# Substitutions in a minibinder against siroheme decarboxylase NirH

The target is the NirH subunit of siroheme decarboxylase from Paracoccus pantotrophus.

Target sequence: MTAPDDTDRRLIAATQAGLPLDEAPYARIAAELGLTETQVITRLSILHAQGVIRRIAIAPNHYALGMIANGMSVWDVDDAQAEALGERIGALDFVTHCYLRPRAPVWRYNLFAMLHGQSRAEVEQKRAQVRALLGAACRADDILYSTRILKKTGLRLKDG

Starting binder sequence: MSETEKRLLELAKIIKRVLKEDKKEDAEELLRAVGELWEVLKENEGEFPSYTDFFFQSMPYVTKFFRKHGRTVFN

Co-folded model of the target and the binder:
Amino acid sequence: MTAPDDTDRRLIAATQAGLPLDEAPYARIAAELGLTETQVITRLSILHAQGVIRRIAIAPNHYALGMIANGMSVWDVDDAQAEALGERIGALDFVTHCYLRPRAPVWRYNLFAMLHGQSRAEVEQKRAQVRALLGAACRADDILYSTRILKKTGLRLKDG
Amino acid sequence: MSETEKRLLELAKIIKRVLKEDKKEDAEELLRAVGELWEVLKENEGEFPSYTDFFFQSMPYVTKFFRKHGRTVFN
């Protein structure tokens, strides 16, 4: 494990007051420090693994570095069955933010459901469970995976 | 800033404004902005981790807005 360098120290200082709940908090820090967003996230992950930082607060929700694999899945479900099947999907203990939306000419998906797991592999298994529940009513599906390396609770950004 | 990043910023600003103002008449705008944000992030998967985090972090607030203003939310 390498000691924090000058870039790490600047990053720690820039994040100690917390990050706003905003469209691109890491992009703002990256620009200020002359880094990419990926470099910022990677360096924060290393600092967390080394015990140098304990959490990073993000208003209004405080987050800490950790591994949460989430996916926002989207489903093309037969319209006649969508409400009843949506109620069943929304009742699954690993599903949140489950809602209908209208289709559009270039957008076939009428059901959104966020899937929660401890890894991408687990989320993929849960996606398969939803597909199996929908059966023949499902014509297509897709998923946007979270790249989040932060947990809502746990670690805090603090020296000592 | 790339054209993709400009669009992501615009979508995030719409979502933040609608959630802050909490007006029923903006429900269709929120629905479209959330959907388009998903599409742009998916088309550029892995390239915009902060906007991806914003999308996922915003969803509890988006769901609360839809539940309050009469959209079909199942949970």

All structures and outcomes described here are computed predictions, plausible but untested by experiment.

## Helices 2 and 3 of the binder

The first mutant, Gly35Ser, leaves predicted binding essentially unchanged. In helix 2, glycine only grazes the target's Arg101 and Phe112, whereas serine hydrogen-bonds to Arg101 and rests against target Trp107. An added hydrogen bond need not bring a gain, since polar groups must give up water to form it. The starting design is kept.

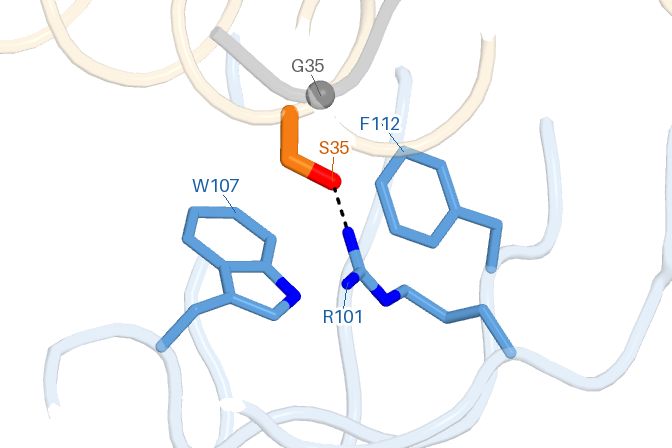
Gly35Ser beside target Arg101, Trp107 and Phe112, with the old residue in gray, the new side chain in orange and the target's residues in blue. In every panel, a dashed line is a polar contact in that particular model; the text goes by what most predictions agree on, which may be fewer bonds.

Trp38Phe + Ser50Glu + Gln57Asp scores level with the starting design. In helix 2, Phe38 loses tryptophan's hydrogen bond to the backbone of target Met72 but stays in the largely nonpolar pocket formed by Met72, Val74, Trp107 and Asp142 through Leu144. In helix 3, Glu50 makes only faint contact, and Asp57 forms a salt bridge with target Arg148. None of these substitutions is carried forward.

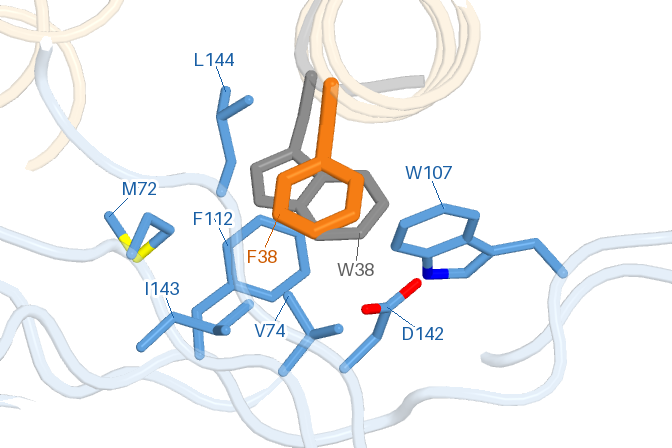
Trp38Phe among target Met72, Val74, Trp107 and Leu144.

Gly35Ser + Ser50Glu + Pro60Ser is probably inferior by the score, and is set aside. Ser35 behaves as before, and Glu50 finds no lasting partner. In helix 3, Pro60 lies against target His97, but Ser60 instead hydrogen-bonds to target Leu21 and Asp22, while binder Met59 loses contact with target Tyr99. This suggests a differently seated helix, though no single substitution can be blamed.

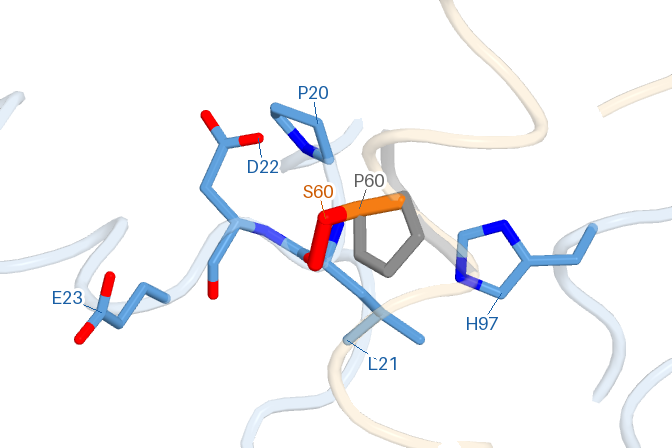
Pro60Ser with target Leu21, Asp22 and His97, the old binder overlaid on the new pose.

## The binder's tail and the first half of helix 3

Asn75Ser is predicted to be harmless, but offers no gain and is not kept. The binder's terminal asparagine hydrogen-bonds to the backbone of target Gly90, Val95, His97 and Cys98. Serine keeps the bond to Gly90 and pairs its own backbone with His97 and Cys98, which may compensate for its shorter reach.

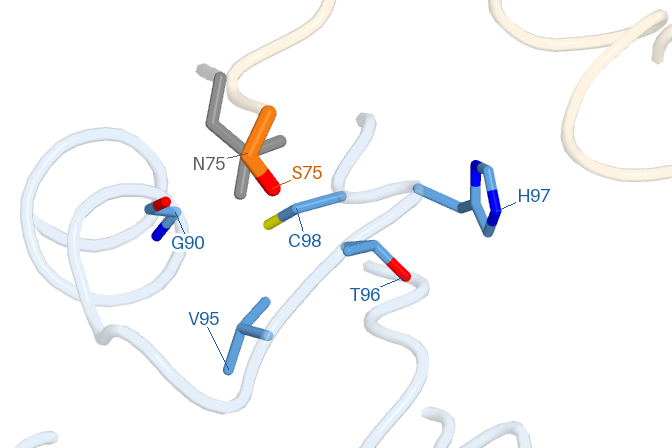
Asn75Ser beside target Gly90, Val95, His97 and Cys98.

With Trp38Ile + Pro49His + Phe56His, predicted binding is reduced, so the starting design stays. Ile38 no longer reaches target Val74, Asp142 or Ile143, and the hydrogen bond to Met72 is gone. His49, early in helix 3, gains contact with target Ile41 and Thr147. His56 hydrogen-bonds to the target backbone at Leu144 and Ser146, but puts a polar ring against Met72 and Met114, where phenylalanine offered a nonpolar one. An underfilled pocket at binder position 38 and buried polarity at 56 are both plausible causes.

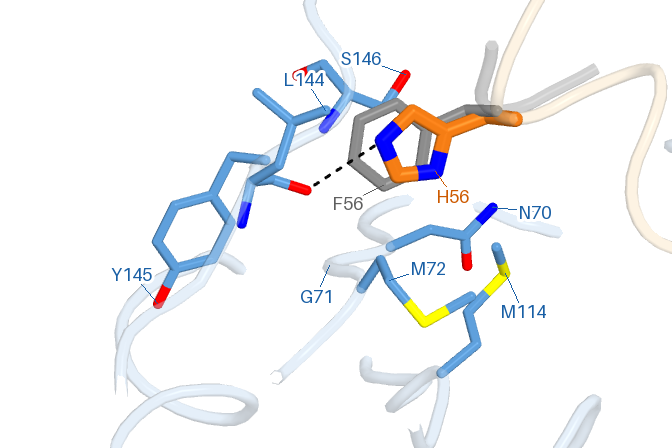
Phe56His among target Met72, Met114, Leu144 and Ser146.

Ser50Lys is computed to be neutral and is not retained. Serine merely brushes target Glu23 and Ala24, and lysine makes no persistent contact, so its charge probably stays in solvent.

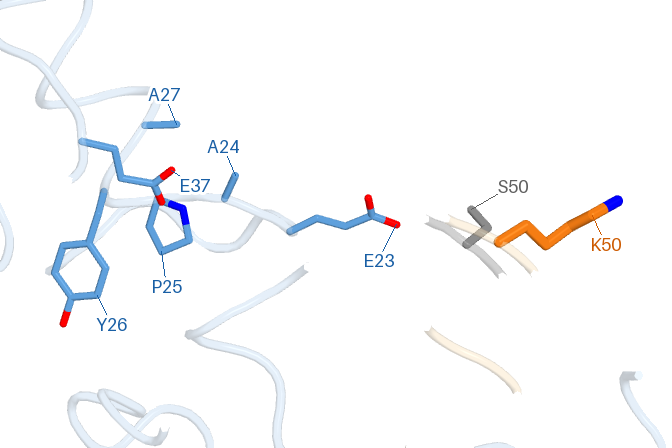
Ser50Lys with target Glu23, Ala24 and Glu37.

## Charged residues around the interface

Gly35Ser + Glu39Leu + Thr72Lys scores above the starting design and becomes the best design so far. Ser35 again bonds to target Arg101, while Leu39, in helix 2, makes less contact with target Trp107 than glutamate did. In the tail, Thr72 pairs backbones with target Leu100, whereas Lys72 forms salt bridges with Glu83 and Glu87 on a target helix. Because Gly35Ser alone was neutral, the gain presumably involves at least one of the other substitutions, but their shares cannot be separated.

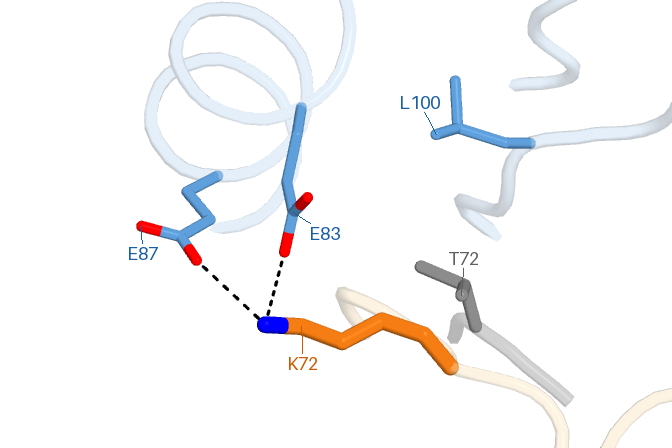
Thr72Lys with target Glu83, Glu87 and Leu100.

Adding Glu10Arg + Arg32Asn + Gln57Asp is computed to be favorable, and all three are carried forward. Position 10, in helix 1, has no stable target contact with either side chain. In helix 2, Asn32 removes a positive charge near target Arg101 and hydrogen-bonds to it. Asp57 trades glutamine's glancing contacts for a salt bridge with target Arg148. A better charge match to these arginines is a reasonable inference, although Gln57Asp also appeared in an earlier mutant that gained nothing.

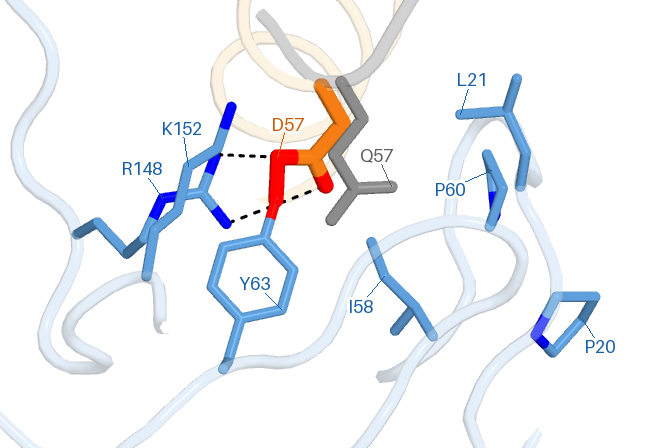
Gln57Asp with target Pro20, Leu21, Ile58 and Arg148.

## The surface around target Met72

Predicted binding is unchanged by Trp38Phe + Ser50Glu + Tyr51Phe, and the best design so far stands. Phe38 keeps tryptophan's pocket neighbors. Glu50 gives up the hydrogen bond that serine now makes to target Glu37, and Phe51 loses tyrosine's contact with target Glu23. These helix 3 contacts therefore seem dispensable.

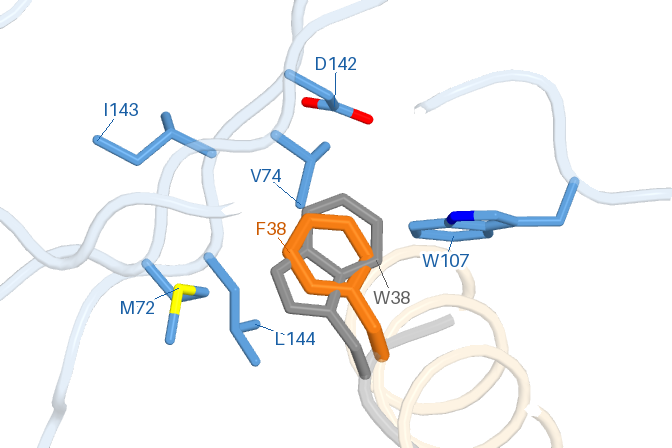
Trp38Phe with target Met72, Trp107, Asp142 and Leu144.

On its own, Trp38Phe is predicted to be harmless, though it is not adopted. The smaller ring touches the same target residues without bonding to the Met72 backbone. With the substitution isolated, it appears that aromatic packing matters more here than that hydrogen bond.

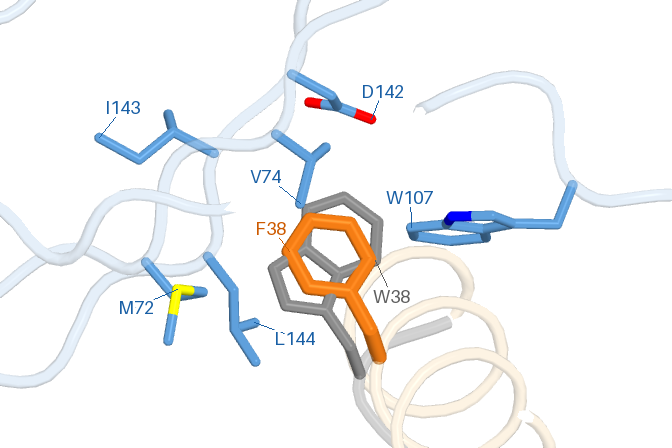
Trp38Phe amid target Met72, Val74, Trp107 and Ile143.

Ser50Asp + Met59Gln + Arg71Tyr scores on a par with the best design so far and is not kept. Asp50 pairs with target Lys151, and Tyr71, in the tail, loses arginine's faint contact with target Pro102. In helix 3, Gln59 meets target Met72, His97 and Met114 just as methionine does, perhaps because the two side chains are similar in length and unbranched until the tip.

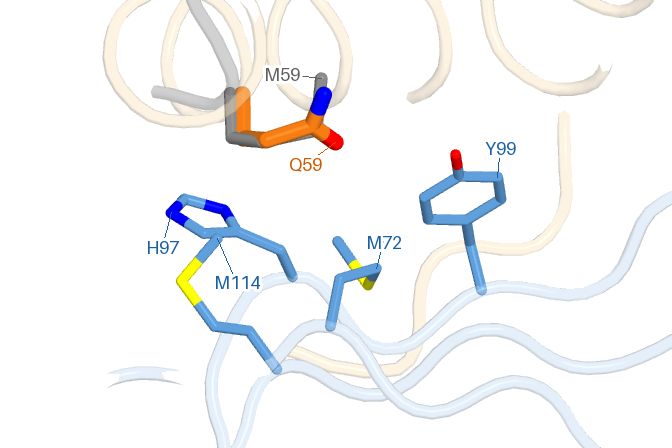
Met59Gln among target Met72, His97, Tyr99 and Met114.

Trp38Tyr is computed to be unfavorable, so tryptophan stays. Tyrosine hydrogen-bonds to the target backbone at Ile143 and Leu144 instead of Met72, and loses contact with Asp142. Farther away, binder Lys72 loses its salt bridge to target Glu87. Since phenylalanine is tolerated, the hydroxyl is the likely problem: accommodating it may displace the ring or cost more than its bonds return.

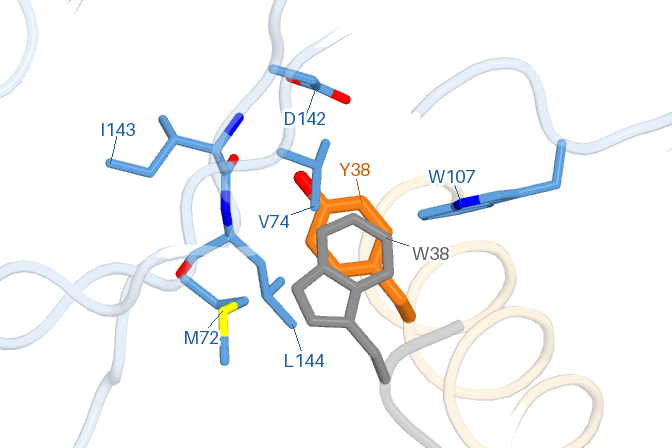
Trp38Tyr with target Met72, Asp142, Ile143 and Leu144.

## The target strand from Tyr99 to Arg101

Phe66Leu is predicted to be slightly helpful and joins the best design so far. Both side chains lean from helix 3 onto target Tyr99, but with leucine the binder settles in a different position. Binder Ser35 gains a hydrogen bond to target Trp107, binder Asp53 a salt bridge to target Arg148, and binder Met59 a contact with Tyr99. The small benefit may come from this resettling.

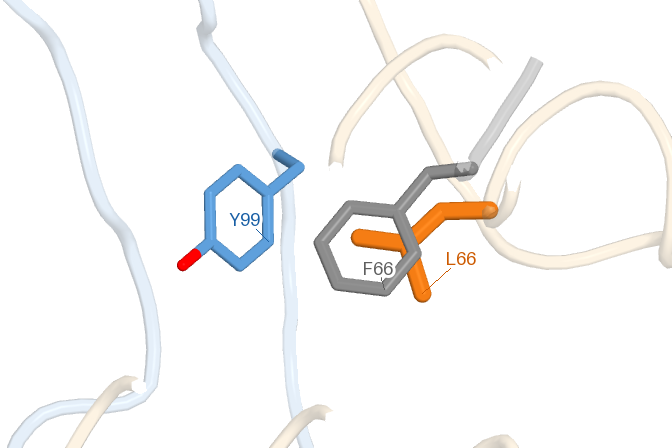
Phe66Leu beside target Tyr99.

For Ser50Tyr + Thr52Leu + Lys72Pro, predicted binding is about unchanged, and the mutant is set aside. Tyr50 bonds to the target backbone at Ala27 and Arg28 in place of serine's bond to Glu37, and Leu52 makes firmer contact from helix 3 with target Leu144, Ser146 and Thr147. Pro72 loses the salt bridge to target Glu83 but preserves backbone pairing with Leu100. Either the lysine's charge matters little or the helix 3 contacts offset its loss.

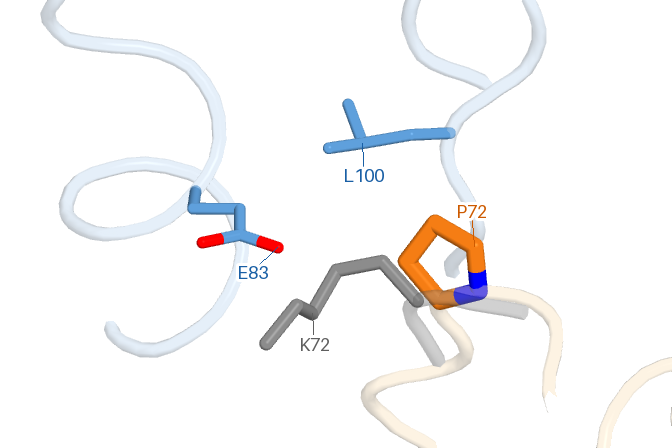
Lys72Pro with target Glu83 and Leu100.

Leu31Glu + Asn32Asp + Pro60Ser is neither superior nor inferior by the score, and is not carried forward. In helix 2, Asp32 turns a hydrogen bond with target Arg101 into a salt bridge, while Glu31 stays against Arg101 but loses leucine's contact with target Tyr99. Ser60 only skims target His97. Better charge pairing and poorer packing may cancel.

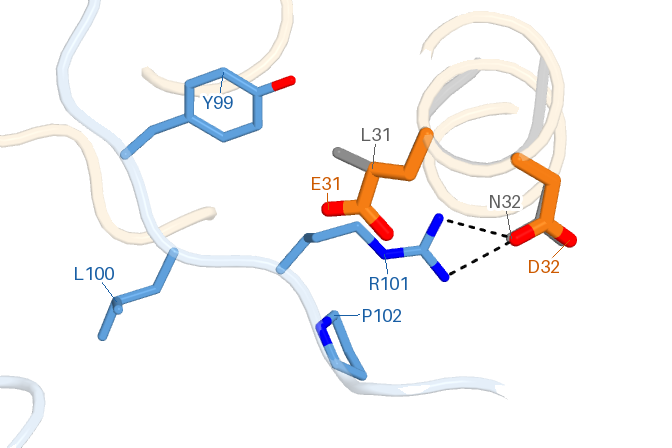
Leu31Glu + Asn32Asp beside target Tyr99, Leu100, Arg101 and Pro102.

## The whole interface

The best design overall carries Glu10Arg + Arg32Asn + Gly35Ser + Glu39Leu + Gln57Asp + Phe66Leu + Thr72Lys. It scores far above the starting design, and its interface is predicted with confidence.

Final binder sequence: MSETEKRLLRLAKIIKRVLKEDKKEDAEELLNAVSELWLVLKENEGEFPSYTDFFFDSMPYVTKFLRKHGRKVFN

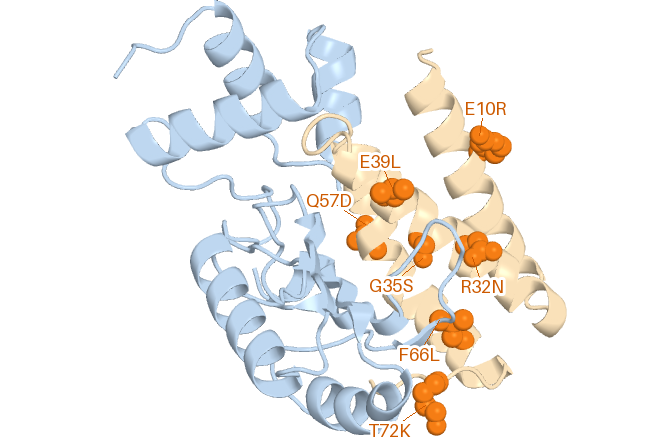
The final complex, with the target in pale blue, the binder in pale orange and side chains that differ from the start as orange spheres.

The predictions favor a nonpolar core over target Met72, Met114 and Leu144, supplied by binder Trp38, Leu41, Phe55, Phe56 and Met59. Position 38 accepts tryptophan or phenylalanine, and 59 tolerates glutamine in the combination tried. Against target Tyr99, leucine is slightly preferred to phenylalanine at binder position 66.

Around that core, the favored designs offer complementary polar groups: binder Asn32 and Ser35 for target Arg101, binder Asp53 and Asp57 for target Arg148, and binder Lys42 and Lys72 for target Asp142 and Glu83, respectively. None of these is shown to be essential by itself. The binder's tail pairs its backbone with target Cys98 and Leu100, with its own Phe74 lodged between that strand and the neighboring helix. Binder position 50 shows no clear preference.

The predictions argue against tyrosine at binder position 38. Less certainly, because the changes came together with Pro49His, they also argue against replacing that ring with isoleucine and putting a polar ring at 56.